# Designing a nanobody against XisI

The target is XisI from Cyanophyceae: MERLEYYRECIQKLLMEYSQGKTIDGEIDIEIIFDTQRDRYLLVNLGWNEHRRIYNCILHLEIKNGQIWIQRNQTDIKIAEKLVEIGIPKQDIILGLQPVYVREDTGFGVA

The starting nanobody, numbered sequentially rather than by an antibody scheme: DVQLQASGGGSVQAGGSLRLSCVASQNNFRGFAYGWYRQVPGSQRERVALINPRDTDYAGSVEGRFTISRDNAKNSIYLQMNNLKPEDSAVYYCRALLLSDYWGQGTQVTVSS

Folding the sequences together gives this model.
């Protein structure tokens, strides 16, 4: 299997498995948004909590220049560690919420 | 949801070989990555082998002696263990990777001096 094809499948499976069976408060759903042409992968909470509109990106992963970017993670899942566990090199995982100079000390990729 | 059951453990003398098997239940055996792990009492589980669609990977302590393999037709993952050493004695587990927390029942491997 080709490297980027493997990365796409891993991201989609991870997001699908997280979303399965999850319903927050019965009136809040998880929307699954996969753009495989631009390599953008999101999970979004949306719905209503009584009178409050809920719209919140839970997970945002993307592939840029052959690397997996973790742009947002509002879960308790250690996404970067899970990706390493399945054989993705640390250098191909970018902690997108960290500025470049911080990434140099993480052991993950710097982009 | 993939549930995996490890088997094939036993007792052997140092230098011997064993082949462990791990069979998935009837549910969707299309997982990407699988690992063999081992645990001695009082320690954390350590991964000894990984297989994914691209590659295999091994812990340094078993490289060259252990081989992980996969048979999709039989929903099975295998660990061939050659040139076994007493320090390889442990309970061995197989696991589908990513978000699964299921460890299943392990299989005991005991290597005598």
């Amino acid at each position: 299997m080709e490297r980027l094809e493997y990365y796409r499948e891993c991201i989609q499976k991870l997001l699908m498995e997280y979303s399965q069976g999850k319903t927050i408060d019965g009136e809040i759903d998880i929307e699954i948004i996969f753009d495989t042409q631009r390599d953008r992968y999101l999970l979004v909470n949306l719905g209503w909590n009584e009178h409050r509109r809920i719209y919140n990106c839970i997970l945002h992963l993307e592939i840029k220049n052959g690397q997996i970017w973790i742009q947002r993670n509002q879960t308790d899942i250690k996404i970067a560690e899970k990706l390493v566990e399945i054989g993705i090199p640390k250098q191909d995982i970018i902690l997108g919420l960290q500025p470049v100079y911080v990434r140099e000390d993480t052991g993950f990729g710097v982009a | 949801d993939v549930q995996l059951q490890a088997s094939g453990g036993g007792s052997v003398q140092a230098g011997g070989s064993l082949r462990l098997s791990c069979v998935a239940s009837q549910n969707n055996f299309r997982g990407f990555a699988y690992g063999w792990y081992r645990q001695v009492p009082g320690s954390q589980r350590e991964r000894v082998a990984l297989i994914n669609p691209r590659d295999t990977d091994y812990a340094g302590s078993v490289e060259g002696r252990f081989t992980i393999s996969r048979d999709n037709a039989k929903n099975s993952i295998y660990l061939q263990m050659n040139n076994l050493k007493p320090e390889d004695s442990a309970v061995y587990y197989c696991r589908a990777l990513l978000l699964s927390d299921y460890w299943g029942q392990g299989t005991q491997v005991t290597v005598s001096s």

All structures and all changes in binding described here come from prediction, not measurement.

## 1. F32M/R95Q/L99P

The binder's F32, in CDR1, rests against target K13. In CDR3, R95 forms a salt bridge with target E85 while lying near the like-charged K82, and L99 touches target E17, Y18 and I77. What happens when they become methionine, glutamine and proline?

Result: Predicted affinity falls sharply, and the mutant has no reliable pose. Glutamine cannot form the salt bridge and proline may distort CDR3, but the effects cannot be separated.

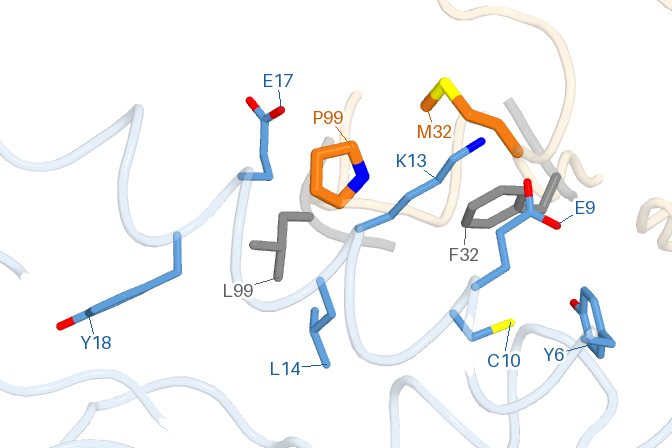
L99P and F32M near target K13, L14, E17 and Y18, with old side chains gray, new ones orange and target residues blue. Each close-up shows one of several predicted models, with close polar atoms joined by dashes; the text follows the consensus of the predictions, so the two can differ.

## 2. F32Y/R54S/R95L

Binder R54, in CDR2, hydrogen-bonds to the backbone of target M1 and lies along R3 and Y6. How does serine do here, combined with tyrosine at 32 and leucine in place of the salt-bridging R95?

Result: The mutant is a poorer predicted binder, and its placement is uncertain. Lost charge pairing at 95 or lost surface at 54 could each contribute.

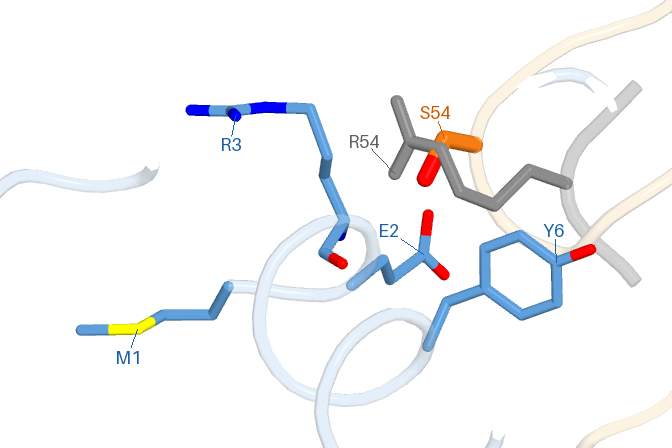
R54S beside target M1, E2, R3 and Y6.

## 3. L50V/L98F/L99F

Binder L50, in CDR2, grazes target E85, I86 and G87, while L98, in CDR3, sits against target K13, L14 and I86. What if L50 shrinks and both L98 and L99 become aromatic?

Result: These changes are predicted to weaken binding. Neighboring rings may crowd the target's helices, though there is no dependable pose to check this against.

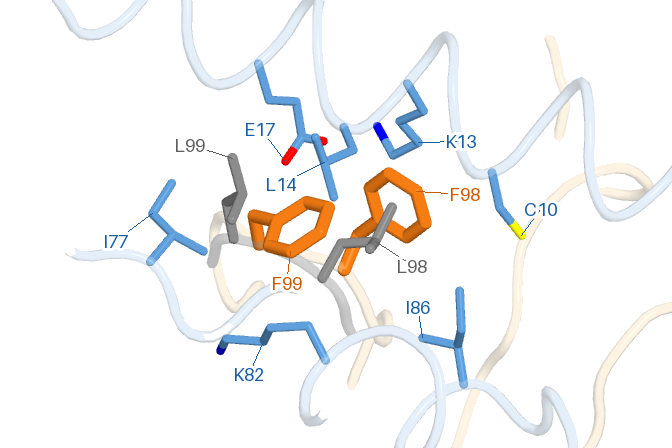
L98F and L99F among target K13, L14, E17, I77 and I86.

## 4. P53G

Binder P53, in CDR2, touches target M1 and Y6. What does glycine do in its place?

Result: Predicted affinity drops steeply, and no convincing pose emerges. Glycine removes both the proline ring's contact surface and its restraint on the backbone, which this design may depend on.

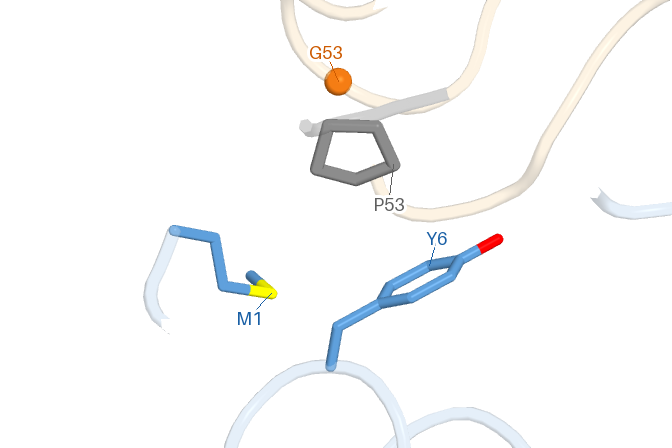
P53G by target M1 and Y6, with the mutant laid onto the earlier design's pose.

## 5. R54L

The binder's R54 offers a hydrogen bond to target M1 and a long side chain against R3 and Y6. How does leucine compare?

Result: Predicted affinity rises, and this mutant becomes the working design. L54 gives up the hydrogen bond but touches target E2, R3 and Y6. Leucine probably preserves useful nonpolar contact while removing a positive charge from beside target R3.

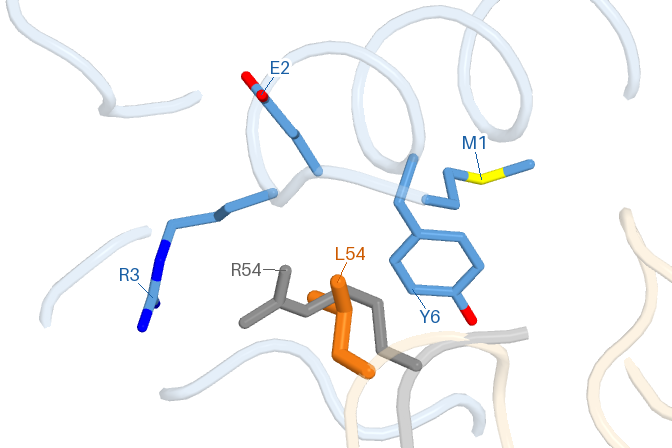
R54L with target M1, E2, R3 and Y6.

## 6. R95G

In the working design, R95 still pairs with target E85. What follows from removing its side chain?

Result: The change is predicted to weaken binding. G95 makes no lasting contact, and binder L97 loses target E85 and I86. Binder L99 gains Y18, but binder D101 now lies near the like-charged E85. The arginine seems both to balance charge and to hold CDR3 in position.

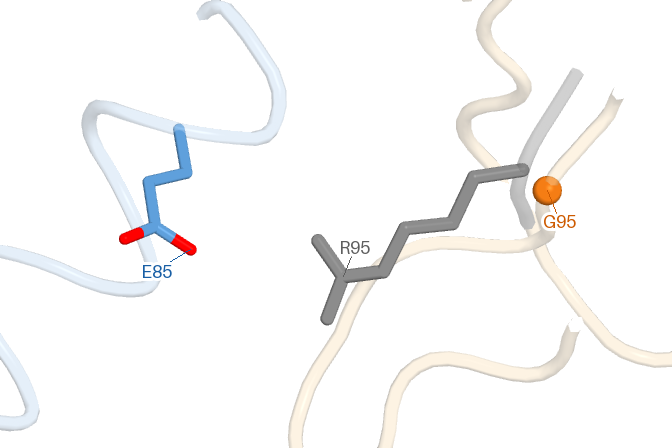
R95G opposite target E85.

## 7. F29N

Binder F29, in CDR1, has no persistent contact with the target. Does a small polar residue make a difference?

Result: Predicted affinity holds about level, and the change is not kept. N29 also stays clear of the target, which probably explains the outcome, although binder L99 picks up target Y18.

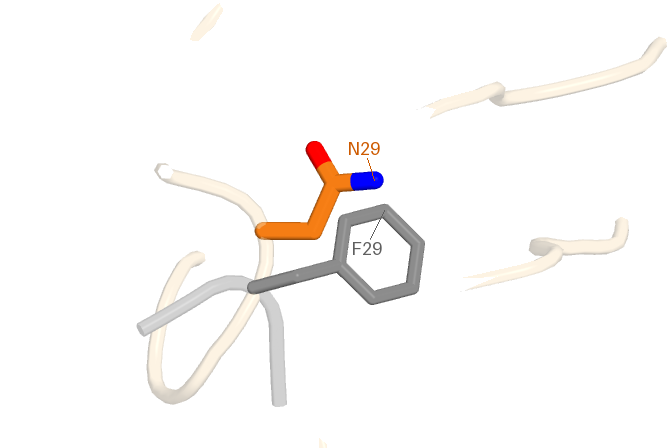
F29N, with no target residue close enough to be drawn.

## 8. F32E/A33W/N52M

Binder F32 meets target K13, and A33 touches target I86. N52, in CDR2, lies against target Y6 and hydrogen-bonds to the backbone of I86. How do glutamate, tryptophan and methionine fare here?

Result: This is a much poorer predicted binder, with no trustworthy pose. Tryptophan may not fit where alanine did, and methionine cannot reproduce asparagine's hydrogen bond, but no change is tested separately.

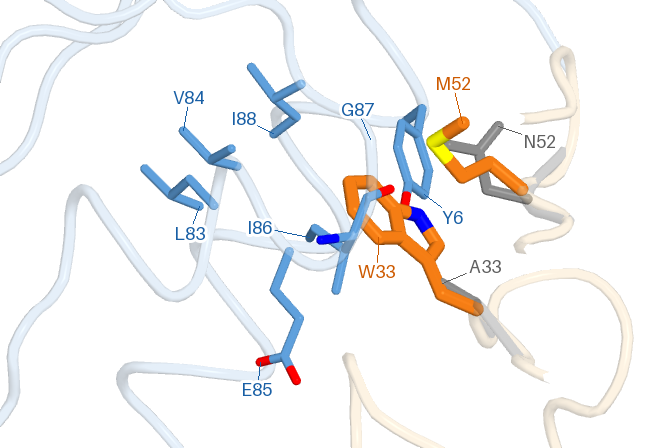
A33W and N52M near target Y6, E85, I86 and G87, with the mutant laid onto the earlier design's pose.

## 9. P53G

Binder P53 still lies by target M1 and Y6, but its neighbor is now L54. How does glycine do in this setting?

Result: Predicted affinity again falls sharply, leaving the pose unresolved. Leucine at 54 apparently does not make up for the proline's contact or stiffness.

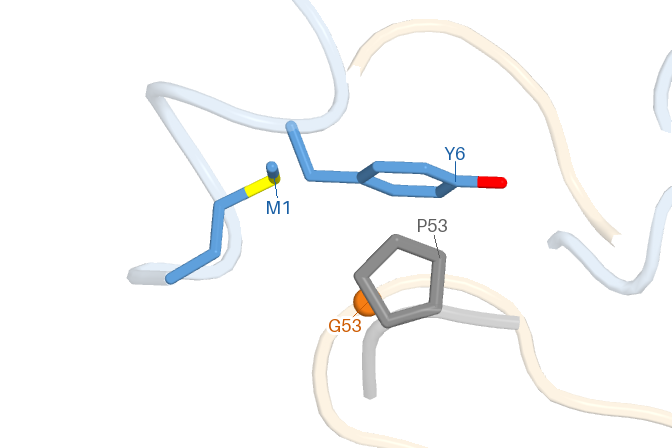
P53G next to target M1 and Y6.

## 10. N28G/L50M/N52Y

Binder N28, in CDR1, makes no regular target contact, L50 skims target E85 to G87, and N52 bonds to the backbone of target I86. What do glycine, methionine and tyrosine bring?

Result: Together they are predicted to weaken binding greatly, and the mutant cannot be placed with confidence. Replacing N52 is a plausible cause, as in mutant 8, though it is not isolated in either.

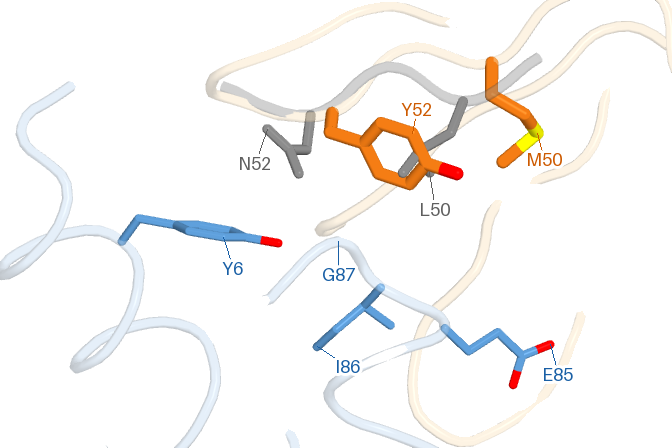
N52Y and L50M near target Y6, E85, I86 and G87.

## 11. L99N

In the working design, L99 nestles against target L14 and E17. What happens with a polar side chain of similar size?

Result: Predicted affinity falls. N99 instead touches target K13 and hydrogen-bonds to it. That bond probably does not repay the loss of nonpolar contact around L14.

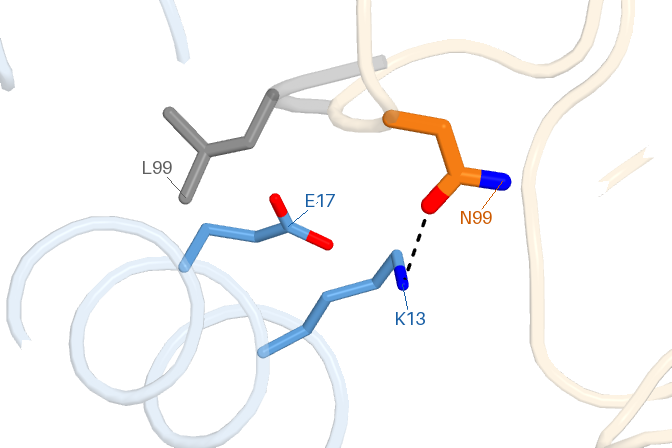
L99N with target K13 and E17, with the old binder laid onto the new pose.

## 12. N28L/R30K/L97V

Neither N28 nor R30 in the binder's CDR1 contacts the target consistently, while L97, in CDR3, leans on target E85 and I86. How do leucine, lysine and valine compare?

Result: The mutant is a poorer predicted binder. L28 makes no lasting contact, K30 brushes target M1, and V97 keeps E85 and I86. Binder L98 loses target L14, which may reflect a shift in CDR3, but the contacts point to no single cause.

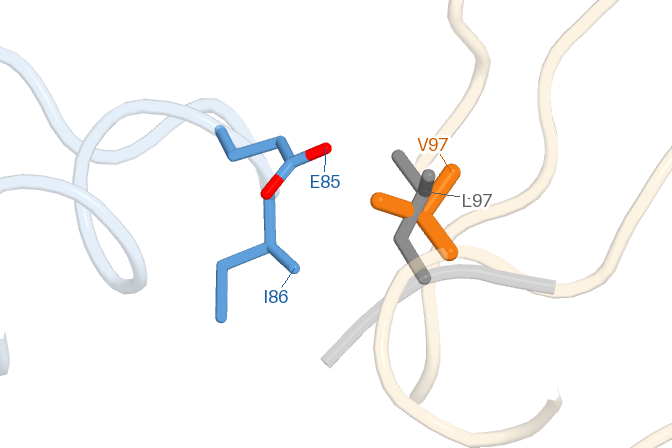
L97V against target E85 and I86.

## 13. G31F/F32L/P53G

Binder G31 only just reaches target E9, F32 rests on K13, and P53 touches M1 and Y6. What happens when glycine at 53 comes with a new pair of CDR1 residues?

Result: The combination is predicted to strengthen binding and becomes the working design. F31 has no steady contact, and G53 only grazes M1 and Y6. L32, however, touches target E9, C10, K13, L14 and I86, and its backbone hydrogen-bonds to Y6. Binder L98 trades target L14 and I86 for E17 and a backbone hydrogen bond to K82, while the backbone of L99 bonds to E17.

Leucine at 32 appears to settle between the target's helices, taking over contacts from L98. No change can be credited alone, but P53G, costly twice by itself, is tolerated in this arrangement.

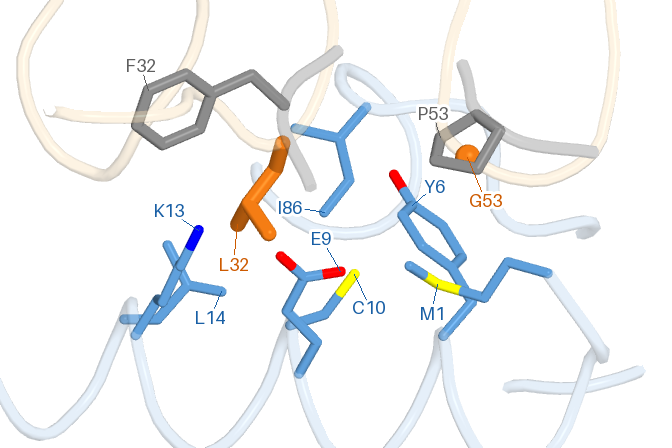
F32L and P53G with target M1, Y6, E9, C10, K13, L14 and I86.

## 14. F29N/L98A/S100T

Binder F29 had no steady contact when last changed. L98 now touches target K13 and E17 and bonds to K82 through its backbone, while S100, in CDR3, hydrogen-bonds to target E17 through both backbone and side chain. What do asparagine, alanine and threonine do?

Result: Predicted affinity rises, and all three changes enter the working design. The backbone of N29 bonds to target K13, A98 keeps the bond to K82, and T100 keeps those to E17. Binder L99 loses a backbone bond to K82. With L32 covering L14 and I86, a large side chain at 98 may be unnecessary, though each change's share is unknown.

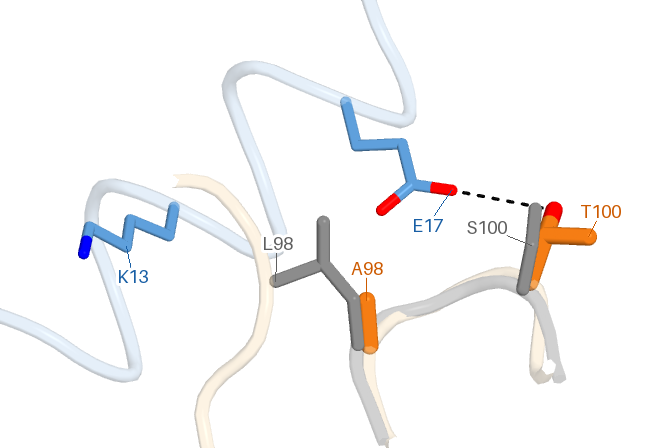
L98A and S100T near target K13 and E17.

## 15. L97M

Binder L97 lies across target E85 and I86. What does the more flexible methionine offer?

Result: Predicted affinity is essentially unchanged, so leucine stays. M97 retains I86 but not E85, suggesting that the two nonpolar side chains serve about equally well.

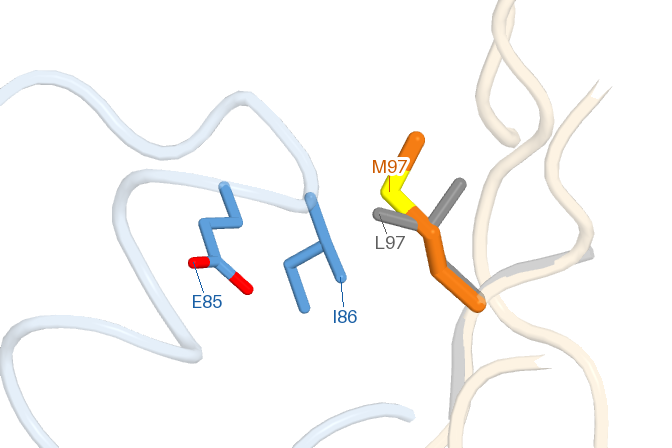
L97M beside target E85 and I86.

## 16. F31Y/A98V/L99F

Binder F31 lightly touches target K13, and the backbone of A98 bonds to K82. L99 contacts target L14, E17, Y18 and I77, with a backbone bond to E17. What if all three grow?

Result: The mutant is a far poorer predicted binder. Y31 and V98 keep their predecessors' contacts, but F99 loses L14 and bonds to K82 instead of E17. Binder T100 loses its backbone bond to E17, L97 loses I86, and L54 loses E2. The added bulk at 98 or 99 probably displaces CDR3.

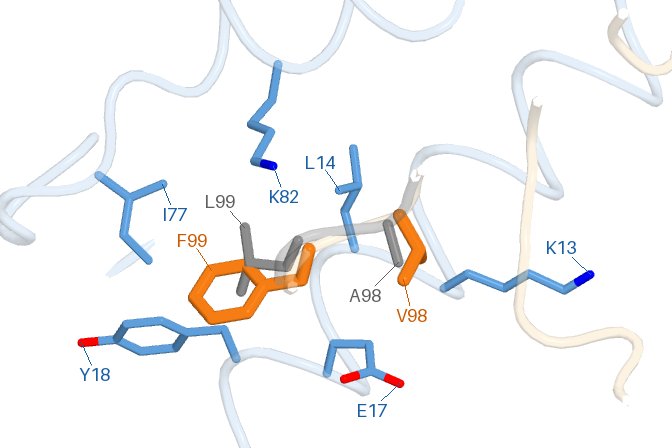
L99F and A98V among target K13, L14, E17, Y18, I77 and K82.

## 17. D101S

Binder D101, in CDR3, forms a salt bridge with target K82 but also sits near the like-charged E85. What does a neutral serine do?

Result: Predicted affinity stays about the same, and aspartate is retained. S101 makes only slight contact with K82, so the lost attraction and relieved repulsion may cancel. Elsewhere in the binder, L99 regains its backbone bond to K82 and R95 is no longer close to that lysine, while L54 loses target E2 and L97 loses I86.

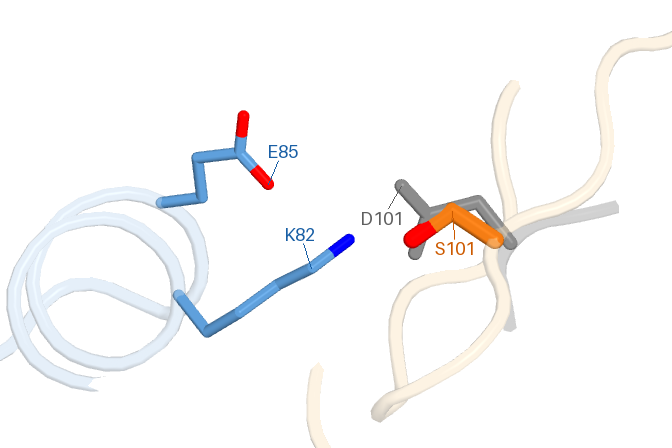
D101S with target K82 and E85.

## What this target wants from a binder

The best design is mutant 14, carrying F29N/G31F/F32L/P53G/R54L/L98A/S100T. It is a far better predicted binder than the start, and its interface is modelled with confidence.

Its sequence is: DVQLQASGGGSVQAGGSLRLSCVASQNNNRFLAYGWYRQVPGSQRERVALINGLDTDYAGSVEGRFTISRDNAKNSIYLQMNNLKPEDSAVYYCRALALTDYWGQGTQVTVSS

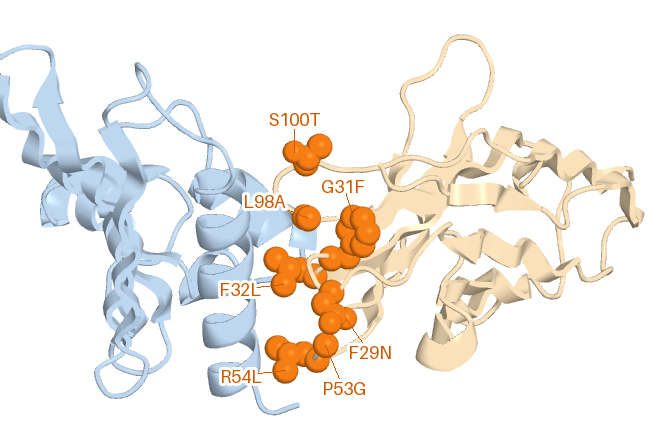
The whole final complex, with the target pale blue, the binder pale orange and side chains that differ from the start as orange spheres.

The predictions favor nonpolar side chains of moderate size against the target's helices. Binder L32 reaches target C10, L14 and I86, L99 covers L14, Y18 and I77, and L54 lies by R3 and Y6. A33 and a leucine or methionine at 97 add contact with target I86.

They also favor polar anchors around this core. The best supported is binder R95, paired with target E85. Binder N52 and framework R47 bond to the backbone of target I86 and E85 respectively, and T100 bonds to E17. The binder's backbone at 29, 32, 98 and 99 supplies further hydrogen bonds, with a small alanine sufficing at 98. The charge at 101 appears dispensable.

The predictions argue against removing R95, putting polar asparagine at 99, or introducing glycine at 53 without the accompanying CDR1 changes. Aromatic rings at 98 or 99 and bulky replacements at 33 or 52 also look unfavorable, though these were tried only alongside other changes.